User: The target is an NADP-dependent oxidoreductase domain-containing protein from Bacillota, and the binder is a nanobody. Both are numbered sequentially along the chains shown.

Target sequence: MEYLDLILIHAPKPWADYTGTDGFAAGNLAAWQGLEAAYQAGKVRAIGVANFDQADLQNLLDHGTVAPMVDQVLAHIGKTPLDLIDFAQNHDILVEAHSPFGHGDLVSNSDLQAIAGTYGVTVPQLAVRYLLQLGLAPLPKATSADHMRSNAAIDFVISDADMAKLKAWTGFHYSDETSVFPVYQK

Starting binder, the first template: QVQLQESGGGLVQAGGSLRLSCATSTHISRFRAYAWFRQAPGKEREFVAVLRLITGKTDYANSVKNRFTISRDNAKNTVYLQMNSLKPEDTAVYYCAATLRGRNVRREDEYDNWGQGTQVTVSS

Co-folded model of the target and the binder:
């Protein structure tokens, strides 16, 4: 349920050399105020943002009238923005996790395969369950109906001990074509 | 115009329980948060409990923590306040309130939609 149910503002591309957060802050607020008007008029059921960090969210909380309902950010095992998640959830903002499988790099990791094995599940199932136990909504890649069935098979619970390991896990890095080609083509 | 209607108030002995209901005339998910406030005679209205609709998180005034529970029934478009282990100091008019804003949900000035209140009296 979807199109008129939720509208998002994506953050402008940050330019470190700009550091002109005033421009981003004012532009973000102006765009947000347009969505607030549509929401308050009942034209859309929910409004939110994408790739907003804590300062970006704080700007809307301080100067807007309606708090963002959603913030879509990169989040998965090995790349979990725990401070941002805590901030957002304390302000009733749902964090939606894009790239829940790390562009596939999580699936081949032997440490994660071992943990998933203790629950009798696959790494994708572990990765989705991990996000759900953090209170996040995973946004998997566009998929067929078969993929949606597979994601629904996540009715297990990761132990507190294993959740702590996954939150603290630092062994992840994205493969890139240069690193993969020279190393694995040898 | 959205209407909030409280019910379930009454007289109860100390240590007893009551369940307050707040029915809304619109779909319950229209609002960002629902809260209960109360006002004892001669006192200012004070925050009691809040239910946030996006995350489902709840928050409570320290004076009612672990005794009161806020909840909802989406099918009935109703928010509840379960009040257990009631004390004479819980005697007040209880108000249901709802907000579209969702920012500072413990403050009464966040709420544009209020019920008329229901009396709760806790004896001796």
């Amino acid at each position: 349920m979807e199109y008129l149910d939720l509208i998002l503002i994506h953050a402008p591309k940050p330019w470190a050399d700009y550091t002109g957060t005033d421009g981003f802050a004012a532009g973000n607020l102006a765009a947000w105020q347009g969505l607030e008007a549509a929401y308050q008029a009942g034209k859309v059921r929910a409004i939110g943002v994408a790739n907003f960090d804590q300062a970006d969210l704080q700007n809307l909380l301080d100067h807007g009238t309606v708090a963002p309902m959603v913030d879509q950010v990169l989040a998965h095992i090995g790349k979990t923005p725990l401070d941002l998640i805590d901030f957002a959830q304390n302000h009733d903002i749902l964090v939606e996790a894009h790239s829940p499988f790390g562009h596939g790099d999580l699936v081949s990791n032997s440490d994660l395969q071992a943990i998933a094995g203790t629950y009798g599940v696959t790494v994708p199932q572990l990765a989705v369950r991990y996000l759900l136990q953090l209170g996040l909504a995973p946004l998997p890649k566009a998929t067929s109906a078969d993929h949606m069935r597979s994601n629904a098979a996540i009715d297990f619970v990761i132990s507190d001990a294993d959740m702590a390991k996954l939150k603290a896990w630092t062994g992840f890095h994205y493969s890139d074509e240069t690193s993969v080609f020279p190393v694995y083509q040898k | 115009q959205v209407q909030l209607q409280e019910s379930g108030g009454g007289l109860v002995q100390a240590g007893g329980s009551l369940r307050l209901s707040c029915a809304t005339s619109t779909h319950i998910s229209r609002f960002r948060a629902y809260a209960w406030f109360r006002q004892a005679p001669g006192k200012e209205r004070e925050f009691v409990a809040v239910l946030r609709l996006i995350t489902g998180k709840t928050d409570y005034a320290n004076s009612v923590k672990n005794r009161f529970t806020i909840s909802r029934d989406n099918a009935k478009n109703t928010v509840y306040l379960q009040m257990n282990s009631l004390k004479p100091e819980d005697t007040a008019v209880y108000y249901c309130a709802a907000t579209l804003r969702g920012r500072n949900v413990r403050r009464e000035d966040e709420y544009d939609n209020w019920g008329q209140g229901t009396q709760v009296t806790v004896s001796s």

Every structure and binding effect discussed here is computed, not measured in a laboratory. The first mutant is T55I, in CDR2. What does the swap do?

Reply: It is far superior by the score, so Ile55 enters the template. Thr55 packs on the target's Asp92 and hydrogen-bonds to it through both side chain and backbone. Ile55 gives up the side-chain bond but keeps the backbone one, and its packing spreads over Gln89, Asp92, Ile93 and Leu94. A likely reason is that a larger, greasy side chain gains more from this patch than threonine's hydroxyl does.

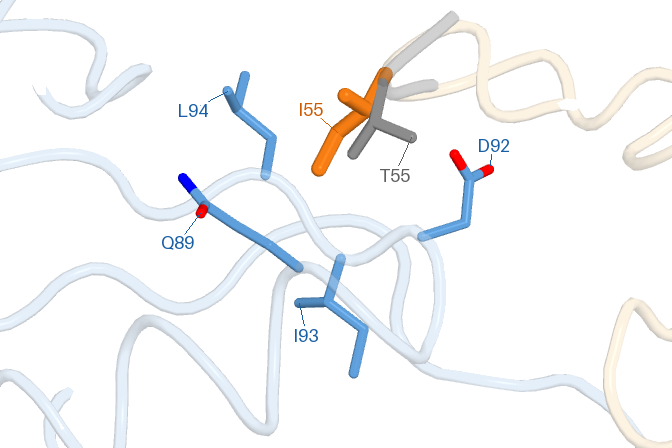
T55I in close-up, with the old side chain in gray, the new one in orange and the target's Gln89, Asp92, Ile93 and Leu94 in blue. Throughout, dashed lines are the polar contacts of just the one model drawn; a bond that most other predictions lack is treated as absent in the text.

User: Next door in CDR2, I54V trims a greasy side chain slightly. How does that mutant compare?

Reply: The two are about level by the score, and the template keeps Ile54. Both side chains pack on the target's Met69, Asp92 and Leu94, and both residues hold a backbone hydrogen bond to Asp92. Valine is smaller but just as nonpolar, which probably explains why so little changes.

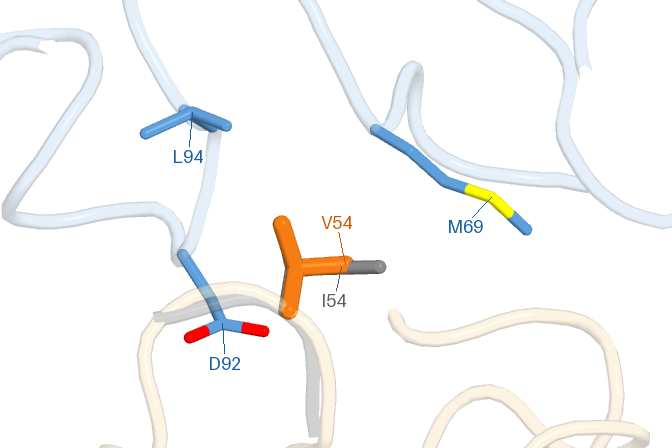
I54V in close-up, with the target's Met69, Asp92 and Leu94.

User: R101Q is in CDR3, and it removes a positive charge. What follows?

Reply: Almost nothing: the mutant ranks about even with the template, which stays as it was. Arg101 lies against the target's Thr65 and pairs backbone to backbone with Ala67, and Gln101 does the same. No charged partner is seen for Arg101, so its charge may matter little here.

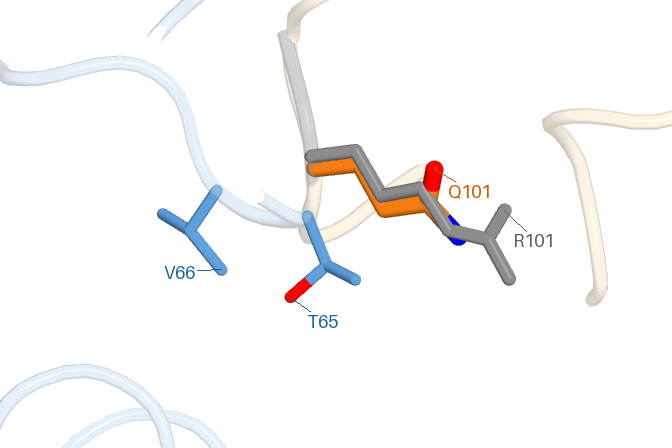
R101Q in close-up, with the target's Thr65 and Val66.

User: Now a pair: R32K in CDR1 with L100V in CDR3. Lysine keeps the charge and valine stays greasy. Is that enough?

Reply: No, the double mutant is far inferior by the score, and neither swap is kept. In the template, Arg32 forms a salt bridge with the target's Asp92, bonds to the backbone of Ala67, Pro68 and Asp92, and packs on Ala67 and Met69. Leu100 packs on Tyr39 and Gln40. The mutant has no placement reliable enough to read contacts from. Lysine can carry the charge but has fewer hydrogen-bonding groups than arginine, which may contribute; the pair doesn't show which swap costs more.

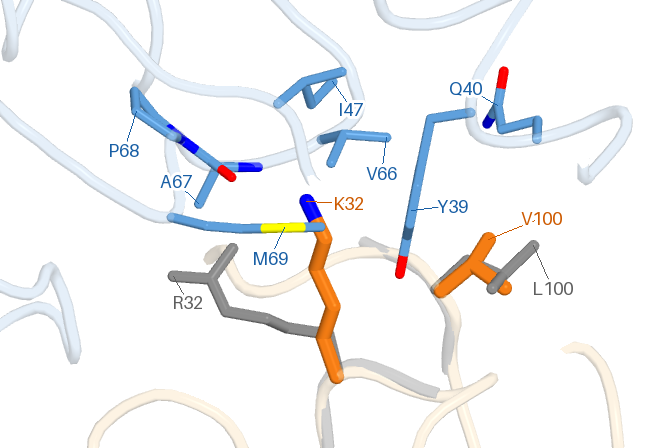
R32K and L100V laid onto the earlier design's pose, near the target's Tyr39, Gln40, Ile47, Val66, Ala67, Pro68 and Met69.

User: The same two positions again, with R32V and L100Y. What does this mutant do?

Reply: It is also far inferior, and the template is unchanged. The nanobody is predicted to settle elsewhere on the target. Val32 makes only faint contact with Leu132 and Leu136, while Tyr100 packs on Arg149 and bonds to it through its backbone. Valine can't form Arg32's salt bridge with Asp92, a plausible reason for losing the original site, though Leu100 changes too.

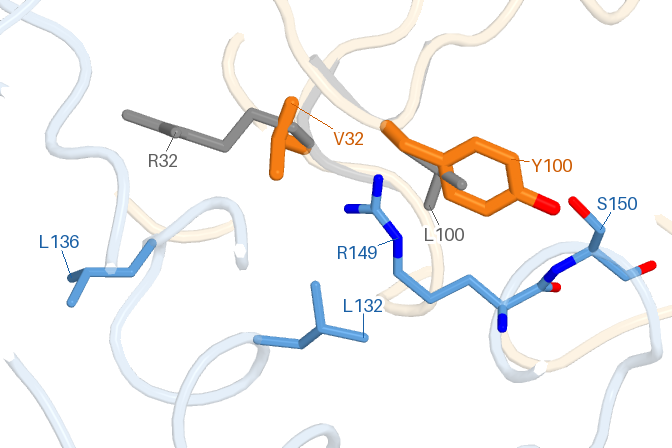
R32V and L100Y in the new pose, with the old binder laid onto it and the target's Leu132, Leu136, Arg149 and Ser150 drawn.

User: R30L is a single swap in CDR1, trading a charged side chain for a greasy one. How does it fare?

Reply: Far inferior by the score, so Arg30 stays. Its side chain hydrogen-bonds to the backbone of the target's Gln40. Leu30 has only a backbone bond to Tyr39, and Arg103 elsewhere in the binder stops packing on Ala67. Leucine's side chain can't hydrogen-bond, so the lost link to Gln40 is a reasonable suspect.

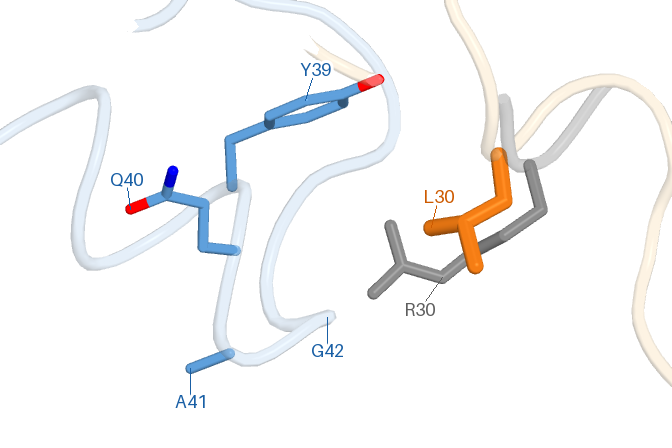
R30L in close-up, with the target's Tyr39, Gln40, Ala41 and Gly42.

User: R52G, in CDR2, removes a whole side chain. What happens to its contacts?

Reply: Most of them go, yet this mutant is superior by the score, and Gly52 joins the template. Arg52 had bonded to the backbone of the target's Asn90 and His91 and packed on His91 and Asp92; Gly52 only grazes Asp92. Around it, Arg32 gains a bond to the backbone of His91, Leu53 a backbone bond to Asp92, and Lys57 a bond to Asn90. In exchange, Arg32 loses its contacts with Ala67, and Ile55 its packing on Ile93. Perhaps removing the bulk gives these neighbors room.

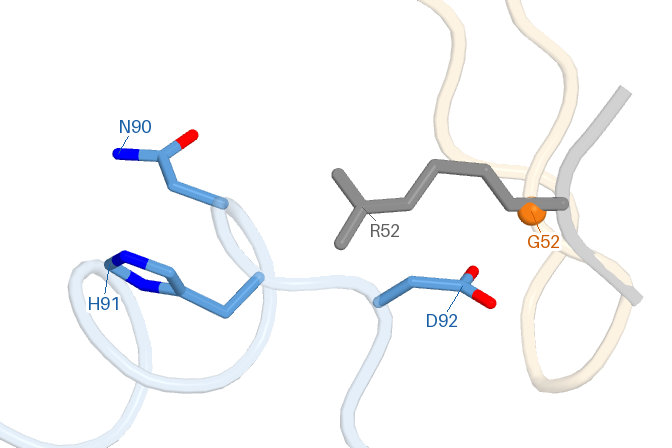
R52G in close-up, with the target's Asn90, His91 and Asp92.

User: Another pair joins CDR1 and CDR3: R32L with R103P. Does the template tolerate it?

Reply: It doesn't: the mutant is far inferior and neither swap is carried forward. Arg32 still has its salt bridge with the target's Asp92, and Arg103 packs on Leu61, Gly64, Thr65 and Ala67 while bonding to the backbone of Gly64. No dependable placement emerges for the mutant. Two positive charges vanish together, which probably hurts, but their shares can't be separated.

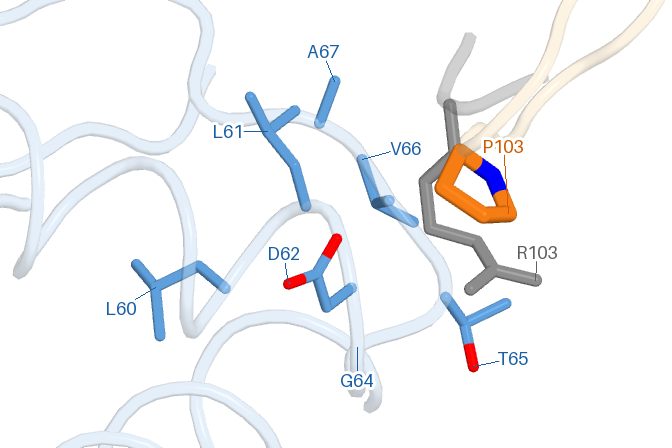
R103P laid onto the earlier design's pose, near the target's Leu60, Leu61, Asp62, Gly64, Thr65, Val66 and Ala67.

User: S29P in CDR1 comes with L53M in CDR2. Ser29 has no steady contact with the target, so is there anything to gain?

Reply: There is: the double mutant is superior by the score, and both swaps enter the template. Pro29 merely brushes the target's Gln40, and Met53 keeps Leu53's backbone bond to Asp92. Nearby, Ile28 now packs on Gly42 and Arg30 gains a backbone bond to Tyr39, although Arg30 also sits near the like-charged Arg45. Some packing by Ile54, Lys57 and Leu100 is lost. These mixed contacts don't settle why the mutant gains, or which swap deserves the credit.

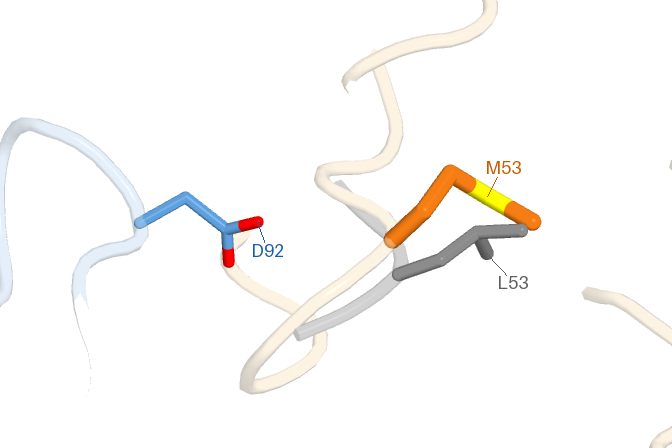
L53M in close-up, with the target's Asp92.

User: G52D + R103Y puts an acid in CDR2 and an aromatic ring in CDR3. Where does that lead?

Reply: To an inferior score and a different pose, so the template keeps Gly52 and Arg103. Gly52 grazes the target's Asp92, whereas Asp52 finds no steady contact. Arg103 packs on Leu61 and forms a salt bridge with Asp62; Tyr103 instead packs on Pro140 and bonds to the backbone of Pro138. Tyrosine can't replace that salt bridge, which may help explain the move, but Asp52 could also contribute.

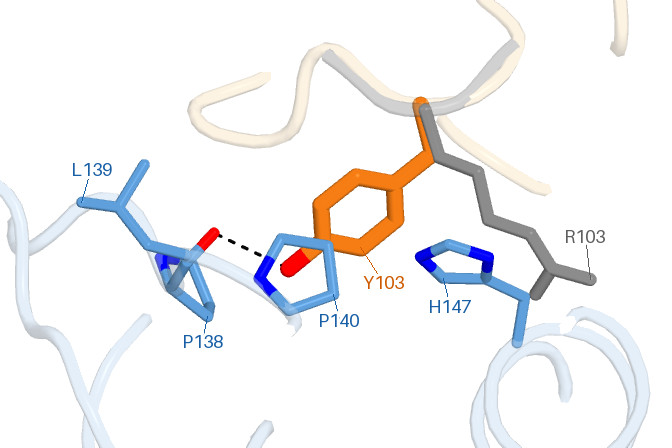
R103Y in the new pose, with the old binder laid onto it and the target's Pro138, Leu139, Pro140 and His147 drawn.

User: Back to position 54 in CDR2: I54L keeps the same atoms in a different branching pattern. Does shape matter?

Reply: Apparently so, since the mutant is far inferior by the score and Ile54 remains. Yet Leu54 still packs on the target's Met69 and Asp92 and keeps the backbone bond to Asp92. Farther away, Ile28 loses Gly42 and Arg32 loses its bond to the backbone of Ala67, while Lys57 and Arg101 gain contacts. The contacts alone don't account for so large a drop.

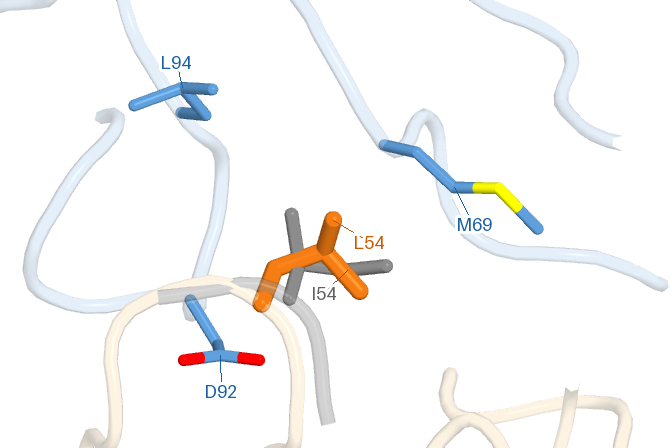
I54L in close-up, with the target's Met69, Asp92 and Leu94.

User: I54V returns on the current template, now alongside I55S. What does this mutant show?

Reply: It is far inferior, and neither swap is kept. Val54 preserves Ile54's contacts with the target's Met69 and Asp92. Ser55 bonds to Asp92 through backbone and side chain but loses Ile55's packing on Gln89, Asp92 and Leu94. Gly56 and Lys57 also lose backbone bonds to Asp92. Serine's small, polar side chain is a likely weakness, though this pair can't prove it.

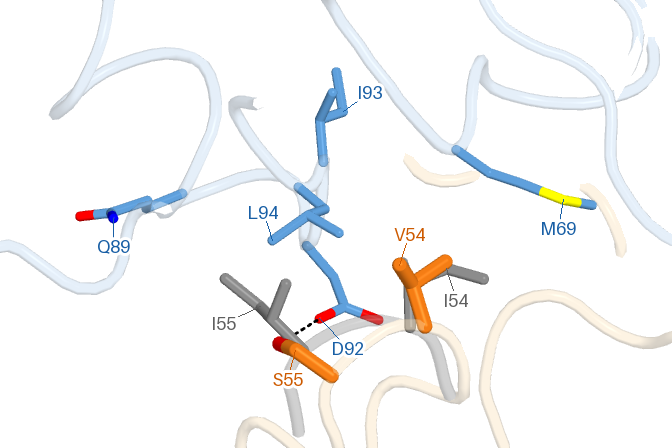
I54V and I55S in close-up, with the target's Met69, Gln89, Asp92, Ile93 and Leu94.

User: I54R places a long, charged side chain at position 54. Can it use the extra reach?

Reply: It does reach farther, but the mutant is far inferior by the score and the template stands. Arg54 keeps the contacts with the target's Met69 and Asp92 and adds a bond to the backbone of Ala67. Meanwhile, Arg32 loses its own bond there, and Ile28 no longer packs on Gly42. A bulky charge probably suits this partly greasy spot poorly, and the new bond doesn't make up for it.

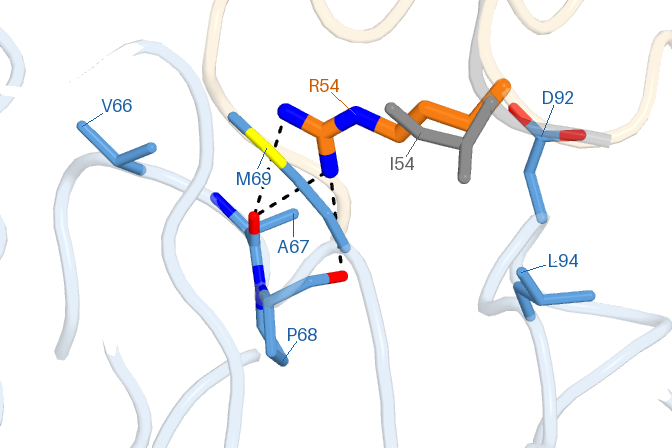
I54R in close-up, with the target's Val66, Ala67, Pro68, Met69, Asp92 and Leu94.

User: R101V, in CDR3, swaps a charged side chain for a small greasy one. Arg101 now only skims the target's Thr65 and Ala67. What changes?

Reply: The mutant is inferior by the score, so Arg101 stays. Locally, Val101 seems better engaged, packing on Thr65 and pairing backbone to backbone with Ala67. Elsewhere, Arg32 loses its contacts with Ala67 and Ile28 its packing on Gly42. Those losses may outweigh the local gain, but the contacts leave the cause open.

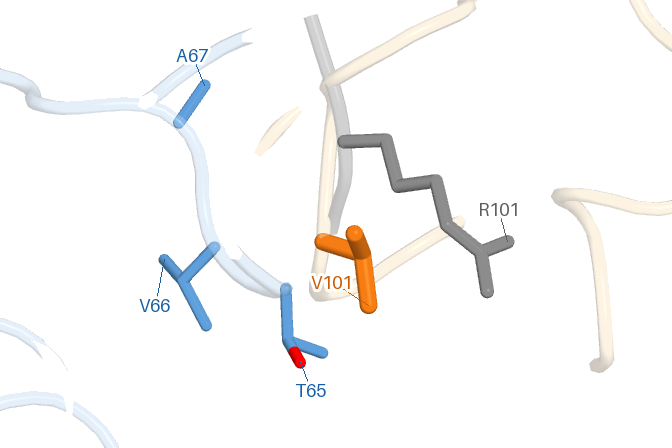
R101V in close-up, with the target's Thr65, Val66 and Ala67.

User: I55S on its own separates the serine from any change at position 54. How does it rank?

Reply: Far inferior, and Ile55 is retained. Ser55 keeps the backbone bond to the target's Asp92 but loses all of Ile55's packing on Gln89, Asp92 and Leu94. With Ile54 untouched, serine alone is enough for a large predicted loss, most simply because it is too small and polar to fill the patch.

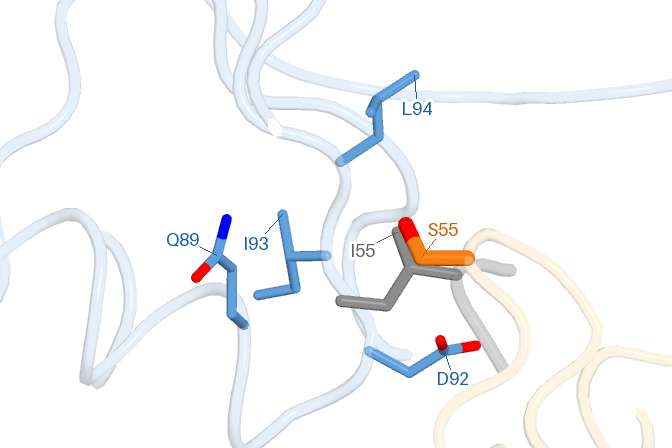
I55S in close-up, with the target's Gln89, Asp92, Ile93 and Leu94.

User: Which design is the overall best?

Reply: The template carrying T55I + R52G + S29P + L53M, which is far superior to the starting binder by the score.

Best design: QVQLQESGGGLVQAGGSLRLSCATSTHIPRFRAYAWFRQAPGKEREFVAVLGMIIGKTDYANSVKNRFTISRDNAKNTVYLQMNSLKPEDTAVYYCAATLRGRNVRREDEYDNWGQGTQVTVSS

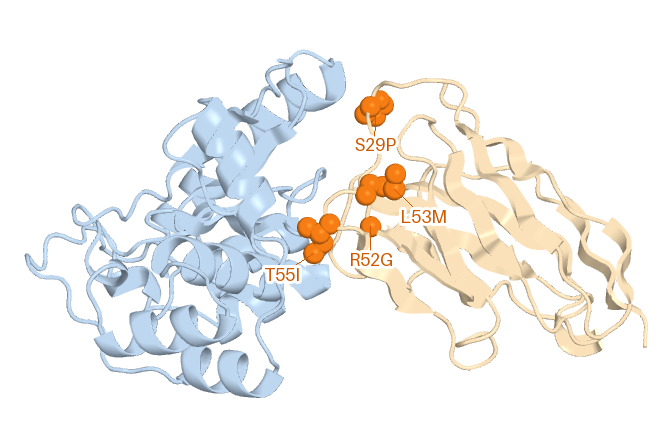
The whole final complex, with the target in pale blue, the binder in pale orange and the side chains that differ from the start as orange spheres.

User: So what does this target want from a binder?

Reply: The predictions favor a CDR2 that lies along the target's Asp92, held by backbone bonds, with a greasy side chain at 55: isoleucine beats both threonine and serine. Position 54 favors isoleucine. Valine alone is level in an early template, while leucine and arginine are far inferior later. At 52, glycine is preferred to arginine; aspartate is tested only alongside R103Y.

Positive charge matters in CDR1. Arg30 reaches the target's backbone, and leucine there is far inferior. Arg32 joins Asp92 to the neighboring backbone, and every mutant that replaces it fares far worse, though always with a second swap. In CDR3, Arg103 pairs with Asp62, and its replacements also fail only in pairs. Leu100 is likewise untested alone. Position 101 accepts glutamine in an early template, but valine is inferior later.

The predictions therefore advise against small polar residues at 55, charge or altered branching at 54, and giving up the arginines at 30 and 32. They also warn that keeping a residue's own contacts, as Leu54 does, doesn't guarantee a good score.